Let's begin with the surface of human retinoschisin that our binder covers. It is built mostly from loops, which display exposed tryptophans, a phenylalanine and some aliphatic side chains among charged residues of both signs. Across it lies a minibinder of 75 residues, folded into three helices.

Here is the target: STEDEGEDPWYQKACKCDCQGGPNALWSAGATSLDCIPECPYHKPLGFESGEVTPDQITCSNPEQYVGWYSSWTANKARLNSQGFGCAWLSKFQDSSQWLQIDLKEIKVISGILTQGRCDIDEWMTKYSVQYRTDERLNWIYYKDQTGNNRVFYGNSDRTSTVQNLLRPPIISRFIRLIPLGWHVRIAIRMELLECVSKCA

And here is the starting binder: NDKIKRVKRIMREYRDRLTEEEIEFFGNVLGEAFFYEEIKDDPNIPEEYKERKRKYIEKLMRRAERIVERLEREQ

Co-folded model of the target and the binder:
């Protein structure tokens, strides 16, 4: 009846969709081919902040440049809410050829991106696009907007606020790259990824 | 510049007595000082930002001097 969608969305009806097979089946079959668009039942932090995403999973452009006096601010520092010295990834160069890459280790359903700027001075990324691929041998695919153009996500406008960008549809991939397109003084990122998971599990 | 020379001397002289955190701190001070020299005359960088960066580096240098004072007392 009309009360079925009420006050307990995740305890009794986790993974609920009027379509057959639940949300994982819908994502596997391509959501655009179905009569309904499944909602992500739970956006779980992947583990940038917690450390579950390990240092070997996060890489960046120009890794050879992170030596000597620029030995802080490495890709591994791009972790949401981190504080202290070297609290963000800072790209070595400020241009559109830079990237931050995440190897998820396996194919996952990524439903969101959270970003912050640098913790200690006014430097941040203002706009970015996203690339992904399921295998190292494949070409990168840009995440598209509804018109078929590369989606431009708005990032930060200060150093401390968390900006959330949900991915509709989510990215089903192993590798993800953030490609900075705009920045205030320096490209600086602290981030988290959100994985779409079922509370039923 | 004088701040860069000062920090390099501190790192060399006290290398064996600095913690890993302090080594990273002094490296960051150098990185900031070098970056400021690169952008101080750049007209595309807001003057307000340049002033904040300069004051930020001065704050870092005061902390650096306090660390040195502690180390010298502990000799």
């Amino acid at each position: 009846s009309t009360e079925d969608e009420g006050e307990d969305p995740w305890y009794q009806k986790a993974c609920k969709c009027d379509c057959q097979g639940g949300p994982n089946a819908l994502w596997s079959a391509g959501a655009t081919s179905l009569d309904c668009i499944p909602e992500c039942p739970y956006h779980k932090p992947l583990g940038f902040e917690s450390g579950e995403v390990t240092p070997d999973q996060i890489t960046c452009s120009n890794p050879e440049q992170y030596v000597g006096w620029y030995s802080s601010w490495t890709a591994n520092k791009a972790r949401l809410n981190s504080q202290g010295f070297g609290c963000a990834w800072l790209s070595k160069f400020q241009d559109s050829s830079q990237w931050l890459q995440i190897d998820l280790k396996e194919i996952k359903v990524i439903s969101g991106i959270l970003t912050q700027g640098r913790c200690d001075i006014d430097e941040w990324m203002t706009k970015y696009s996203v690339q992904y691929r399921t295998d190292e041998r494949l070409n990168w695919i840009y995440y598209k907007d509804q018109t078929g153009n590369n989606r431009v996500f708005y990032g930060n406008s200060d150093r401390t606020s968390t900006v959330q960008n949900l991915l509709r549809p989510p990215i089903i991939s192993r590798f993800i790259r953030l490609i900075p397109l705009g920045w205030h003084v320096r490209i600086a990122i602290r981030m988290e990824l959100l994985e779409c998971v079922s509370k039923c599990a | 510049n004088d701040k860069i020379k000062r920090v390099k001397r501190i790192m060399r002289e006290y290398r064996d007595r600095l913690t890993e955190e302090e080594i990273e701190f002094f490296g960051n001070v150098l990185g900031e000082a070098f970056f400021y020299e690169e952008i101080k005359d750049d007209p595309n960088i807001p003057e307000e930002y340049k002033e904040r960066k300069r004051k930020y580096i001065e704050k870092l240098m005061r902390r650096a001097e306090r660390i040195v004072e502690r180390l010298e007392r502990e000799q």

Every structure and every verdict on binding here comes from a computed prediction of the interface, with nothing measured.

In the starting model, the binder's helix 1 reaches target Trp69. Helix 2 runs past target Ser72, Trp73 and Phe85 and offers its Glu32 to target Arg118 and Arg186. Helix 3 covers the largely acidic target loop from Asp120 to Glu123. Each candidate is made from, and compared with, the best design so far, which I'll call the template.

We start in helix 3 with p.Tyr56Glu, which is predicted to be strongly deleterious. The binder's tyrosine hydrogen-bonds to target Asp120 and rests against both that residue and Ile121. With glutamate, the binder can no longer be placed reliably, so we have no new contacts to read. A reasonable inference is that it loses nonpolar cover for Ile121 while bringing a negative charge up to an acidic loop. We keep the starting design.

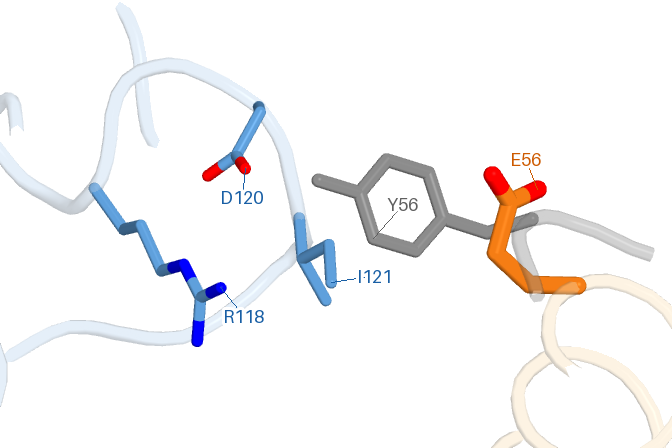
Binder substitution p.Tyr56Glu, with the old side chain in gray, the new one in orange, and target Arg118, Asp120 and Ile121 in blue. Each close-up shows one of several predicted models, with close polar atoms joined by dashes; a bond that most other predictions lack is treated as absent in the text.

Next, in the same helix, comes p.Arg52Lys/p.Leu60Tyr, and this pair is predicted to be beneficial. Lysine at 52 preserves the salt bridge that arginine makes with target Asp122. At 60, a leucine with no consistent partner gives way to a tyrosine lying against target Phe85, and nearby, binder Tyr56 gains a hydrogen bond to target Arg118. The meeting of aromatic rings is an attractive explanation, though this candidate alone cannot separate the substitutions. Both go into the template.

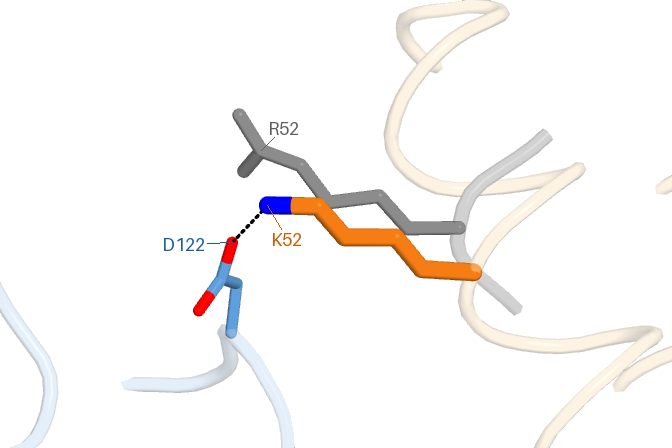
Binder substitution p.Arg52Lys, shown with target Asp122.

What happens with p.Tyr60Leu, which restores the leucine and leaves Lys52 in place? It is predicted to be deleterious, though with some doubt. In this model the leucine also touches target Phe85. Binder Lys53 loses contact with target Ile121, while binder Leu30 and Phe34 pick up target Trp69. The contacts are a mixed picture, but the comparison tentatively suggests that a broad aromatic ring suits Phe85 better than a branched aliphatic chain. Tyr60 stays.

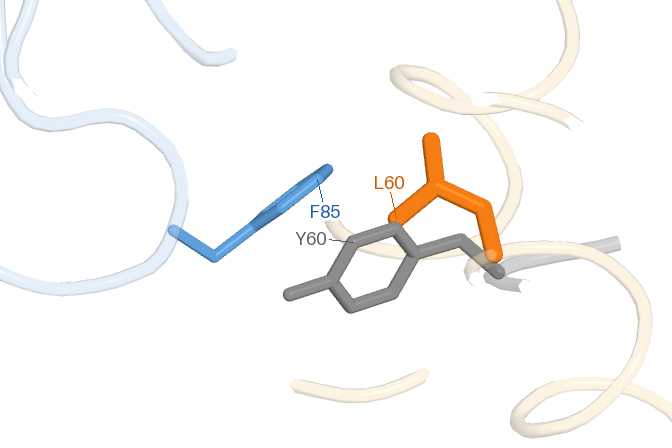
Binder substitution p.Tyr60Leu, shown with target Phe85.

Now take p.Met11Arg/p.Arg12Val/p.Glu32His, spanning helices 1 and 2. The combination is predicted to be severely deleterious. In the template, Met11 leans on target Trp69 and Arg12 only grazes it, while Glu32 lies against target Trp73 and forms salt bridges with Arg118 and Arg186. The candidate yields no trustworthy binding arrangement. Histidine, being mostly uncharged, would be a poor stand-in for a carboxylate between arginines, but the helix 1 changes could also be responsible. None is carried forward.

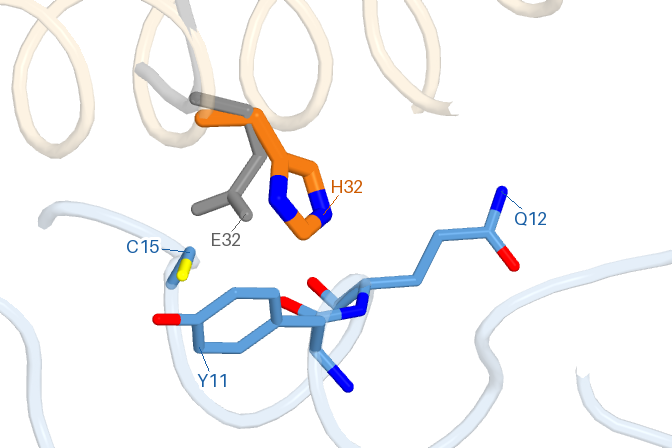
Binder substitution p.Glu32His, with the template laid onto the candidate's pose and target Tyr11, Gln12 and Cys15 drawn.

Back in helix 3, p.Tyr56Leu is predicted to be neutral. Leucine gives up the tyrosine's hydrogen bonds to target Arg118 and Asp120 but still covers Ile121. Elsewhere, binder Asn28 finds the backbone of target Gly86, and binder Leu30 and Phe34 meet target Trp69. Set this beside the glutamate result, and it seems that nonpolar contact matters more at 56 than the hydroxyl does. The template remains as it is.

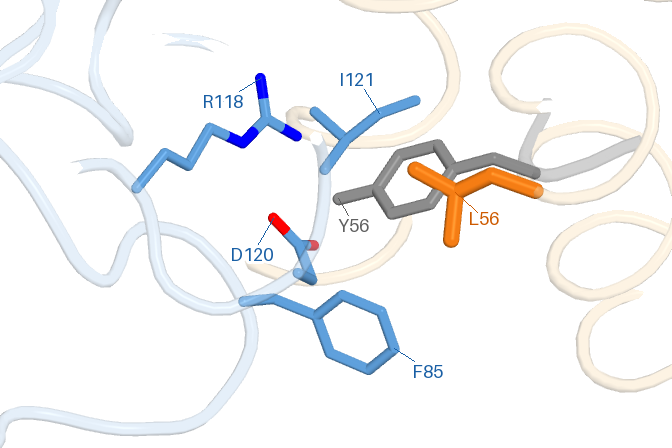
Binder substitution p.Tyr56Leu among target Phe85, Arg118, Asp120 and Ile121.

Our next candidate, p.Asn28Gly in helix 2, is predicted to be beneficial. The asparagine hydrogen-bonds to target Ser72 and sits against Trp73 and Phe85, whereas glycine merely brushes those residues and Trp69. The gains appear elsewhere, with binder Lys8 meeting target Trp69 and binder Glu24 meeting target Ser71. Glycine usually costs a helix some stability, so why might it help? Perhaps removing the side chain lets the helix settle more comfortably against these loops. Gly28 joins the template.

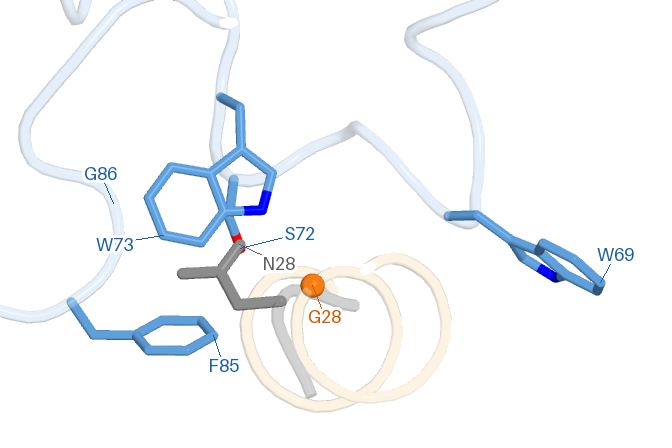
Binder substitution p.Asn28Gly, shown with target Trp69, Ser72, Trp73, Phe85 and Gly86.

One turn along that helix, we have p.Gly31Asp, for which the predicted effect is neutral. Glycine hardly reaches target Trp69. Aspartate nestles against target Tyr70 and Trp73, hydrogen-bonds to both, and forms a salt bridge with Arg186. Binder Met11, Arg15 and Ile23 gather on target Trp69, while the contacts just gained by Lys8 and Glu24 disappear. Possibly the cost of stripping water from a carboxylate offsets its new bonds. We keep the glycine.

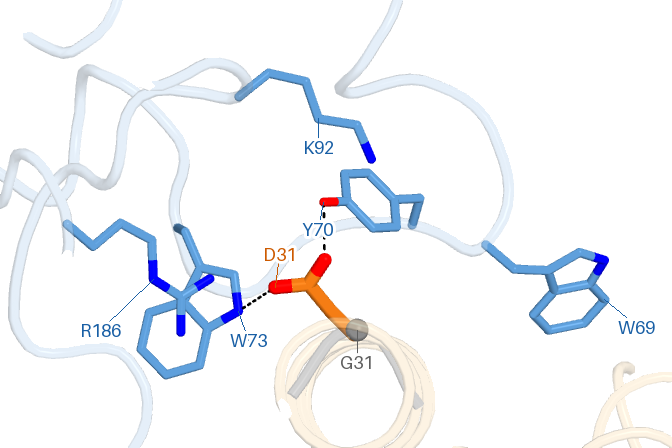
Binder substitution p.Gly31Asp, shown with target Trp69, Tyr70, Trp73, Lys92 and Arg186.

Pair that substitution with one in helix 3, as p.Gly31Asp/p.Lys53Phe, and the result is again predicted to be neutral. Asp31 still touches target Tyr70, but its salt bridge now goes to Lys92, so its charged partner varies between models. The template's Lys53 has mixed surroundings, attracted to target Glu123 yet close to the positive Arg118 and Arg186. Phenylalanine removes both the attraction and the repulsion and rests on target Ile121. Other contacts shift in both directions, and the exchanges may simply balance. Neither substitution is adopted here.

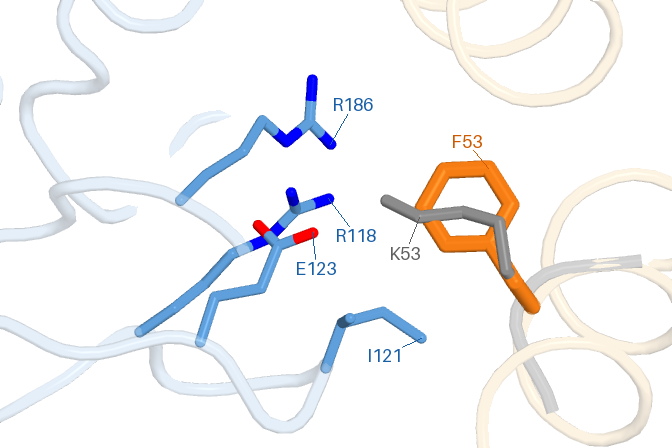
Binder substitution p.Lys53Phe among target Arg118, Ile121, Glu123 and Arg186.

Consider now p.Glu32His/p.Phe34Gln/p.Tyr56Phe, across helices 2 and 3, which is predicted to be highly deleterious. It removes the carboxylate facing target Arg118 and Arg186, the ring that binder Phe34 lays on target Trp69, and the hydroxyl that binder Tyr56 offers to target Arg118 and Asp120. No dependable model of the complex emerges. Histidine at 32 has now appeared in two large predicted losses, which makes it a suspect, but in neither is it alone. The template is unchanged.

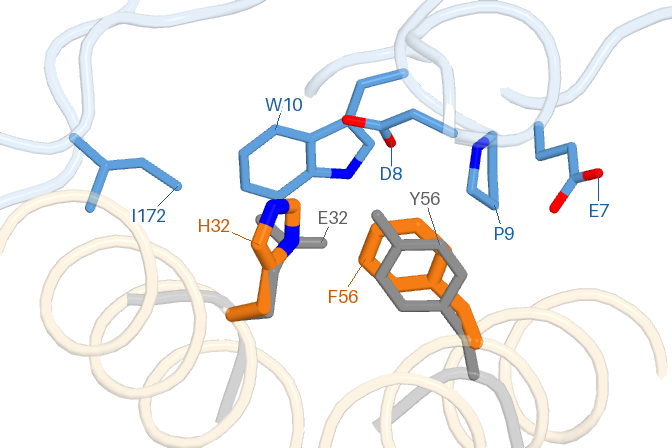
Binder substitutions p.Tyr56Phe and p.Glu32His, with the template laid onto the candidate's pose and target Glu7, Asp8, Pro9, Trp10 and Ile172 drawn.

Staying at position 32, p.Glu32Asp is predicted to be neutral. The shorter side chain loses touch with target Trp73, but it retains the salt bridges to Arg118 and Arg186 and remains near the like-charged Glu123. Together with the histidine candidates, this suggests that negative charge matters more here than exact reach. We continue with glutamate.

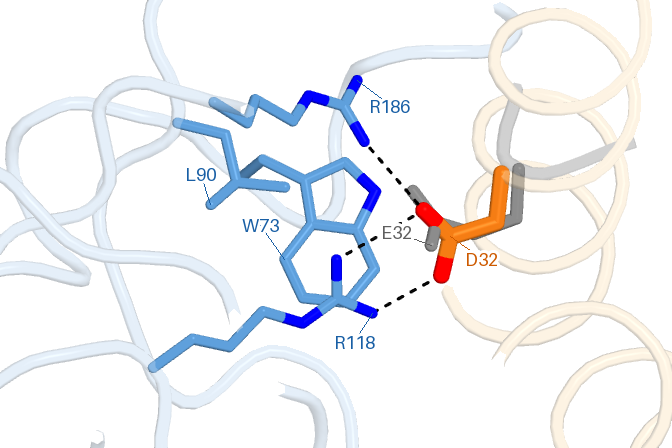
Binder substitution p.Glu32Asp, shown with target Trp73, Leu90, Arg118 and Arg186.

For p.Phe35Trp/p.Tyr49Lys/p.Tyr56Glu, the prediction is strongly deleterious. In the template, Phe35 on helix 2 covers target Val185 and Arg186. Tyr49 on helix 3 lies across target Asp122, Glu123 and Val185 and hydrogen-bonds to Glu123, while Tyr56 spans target Phe85, Asp120 and Ile121. The candidate's position on the target is too uncertain to interpret. Since glutamate at 56 gives a large predicted loss by itself in the starting design, we learn little about the other two substitutions. All three are set aside.

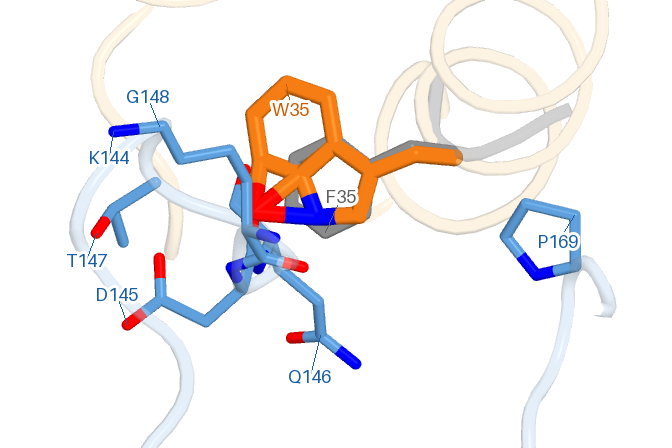
Binder substitution p.Phe35Trp, with the template laid onto the candidate's pose and target Lys144, Asp145, Gln146, Thr147, Gly148 and Pro169 drawn.

On helix 2, p.Phe34Ile is predicted to be neutral. Phenylalanine touches target Trp69, whereas isoleucine has no lasting contact with the target, and binder Lys8 slips off Trp69 too. Apparently the interface can spare these particular contacts. With nothing gained, Phe34 remains.

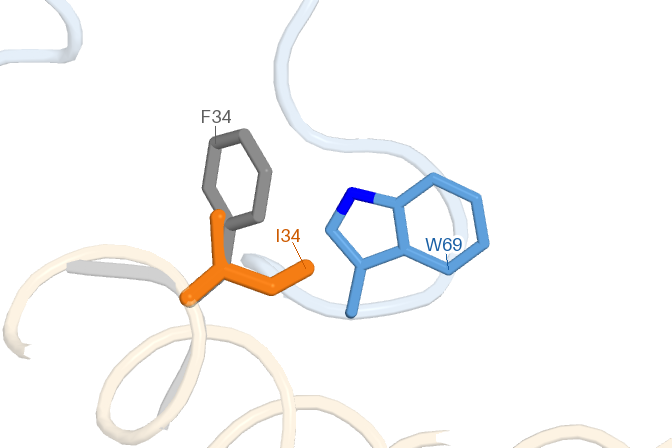
Binder substitution p.Phe34Ile, shown with target Trp69.

Over in helix 1, p.Lys8Leu is likewise predicted to be neutral. Either side chain rests on target Trp69, plausibly because lysine's hydrocarbon stem and leucine offer the ring similar surfaces. New hydrogen bonds run from the backbone of binder Gly28 and Gly31 to the backbone of target Trp69, and from Gly28 to target Trp73, but bring no clear predicted advantage. The template keeps its lysine.

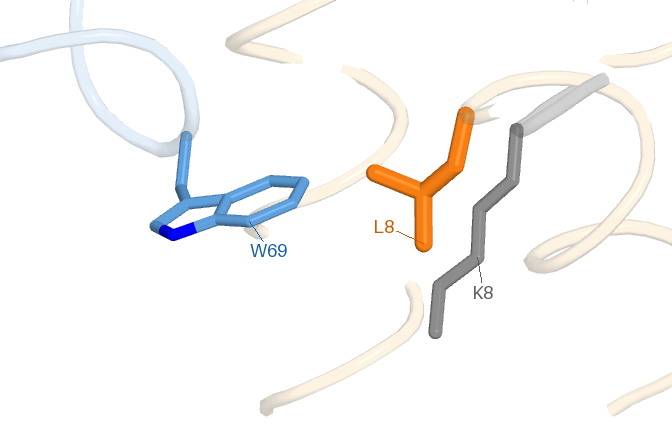
Binder substitution p.Lys8Leu, shown with target Trp69.

Now take p.Gly31Asp/p.Lys53Leu/p.Tyr56Leu, in helices 2 and 3. This combination is predicted to be beneficial. Where glycine offers almost nothing, Asp31 meets target Tyr70 and forms a salt bridge with Lys92. Leu53 trades lysine's conflicting charge interactions for contact with target Ile121, and Leu56, without the tyrosine's hydrogen bonds, covers Ile121 and Asp120. Binder Met11, Leu18 and Ile23 close around target Trp69, although binder Lys8, Glu24 and Val29 each give up some contact. Asp31 and Leu56 are each predicted to be neutral alone, and Leu53 is never tried alone, so the credit belongs to the set. One reading is that neighbouring leucines make a well-fitted nonpolar patch for Ile121. All three enter the template.

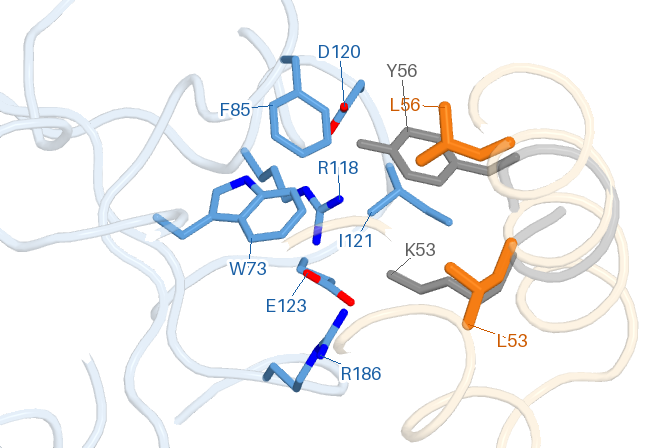
Binder substitutions p.Tyr56Leu and p.Lys53Leu, shown with target Trp73, Phe85, Arg118, Asp120, Ile121, Glu123 and Arg186.

That candidate is the best design overall, carrying p.Asn28Gly/p.Gly31Asp/p.Arg52Lys/p.Lys53Leu/p.Tyr56Leu/p.Leu60Tyr. It is predicted to bind far better than the starting design, and its interface is modelled with confidence.

Here is its sequence: NDKIKRVKRIMREYRDRLTEEEIEFFGGVLDEAFFYEEIKDDPNIPEEYKEKLRKLIEKYMRRAERIVERLEREQ

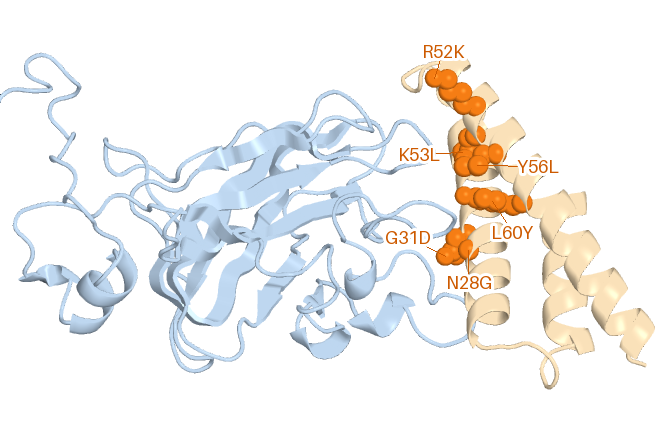
The whole final complex, with the target in pale blue, the binder in pale orange, and the side chains that differ from the start as orange spheres.

So what does this surface want from a binder? Along helix 2, the predictions favor an acid at 32, either glutamate or aspartate, facing target Arg118 and Arg186. They prefer glycine to asparagine at 28, where the backbone hydrogen-bonds to target Ser72, and they accommodate aspartate at 31 near target Lys92. Target Trp69 ends up surrounded by binder Met11, Arg15, Leu18 and Ile23, with some latitude at binder positions 8 and 34.

Along helix 3, they favor nonpolar cover for target Ile121, best supplied here by leucines at 53 and 56 in company with Asp31. A positive side chain at 52 pairs with target Asp122. Tyrosine is probably preferable at 60, where in the final model it lies on target Phe85 and takes over the hydrogen bonds to Arg118 and Asp120. Binder Glu24 at target Lys77, binder Phe25 at target Phe85, and binder Phe35 and Tyr49 around target Val185 also carry the modelled interface, though none is tested alone. Above all, the predictions argue against glutamate at 56, beside the acidic loop, and against combinations that take the negative charge away from 32.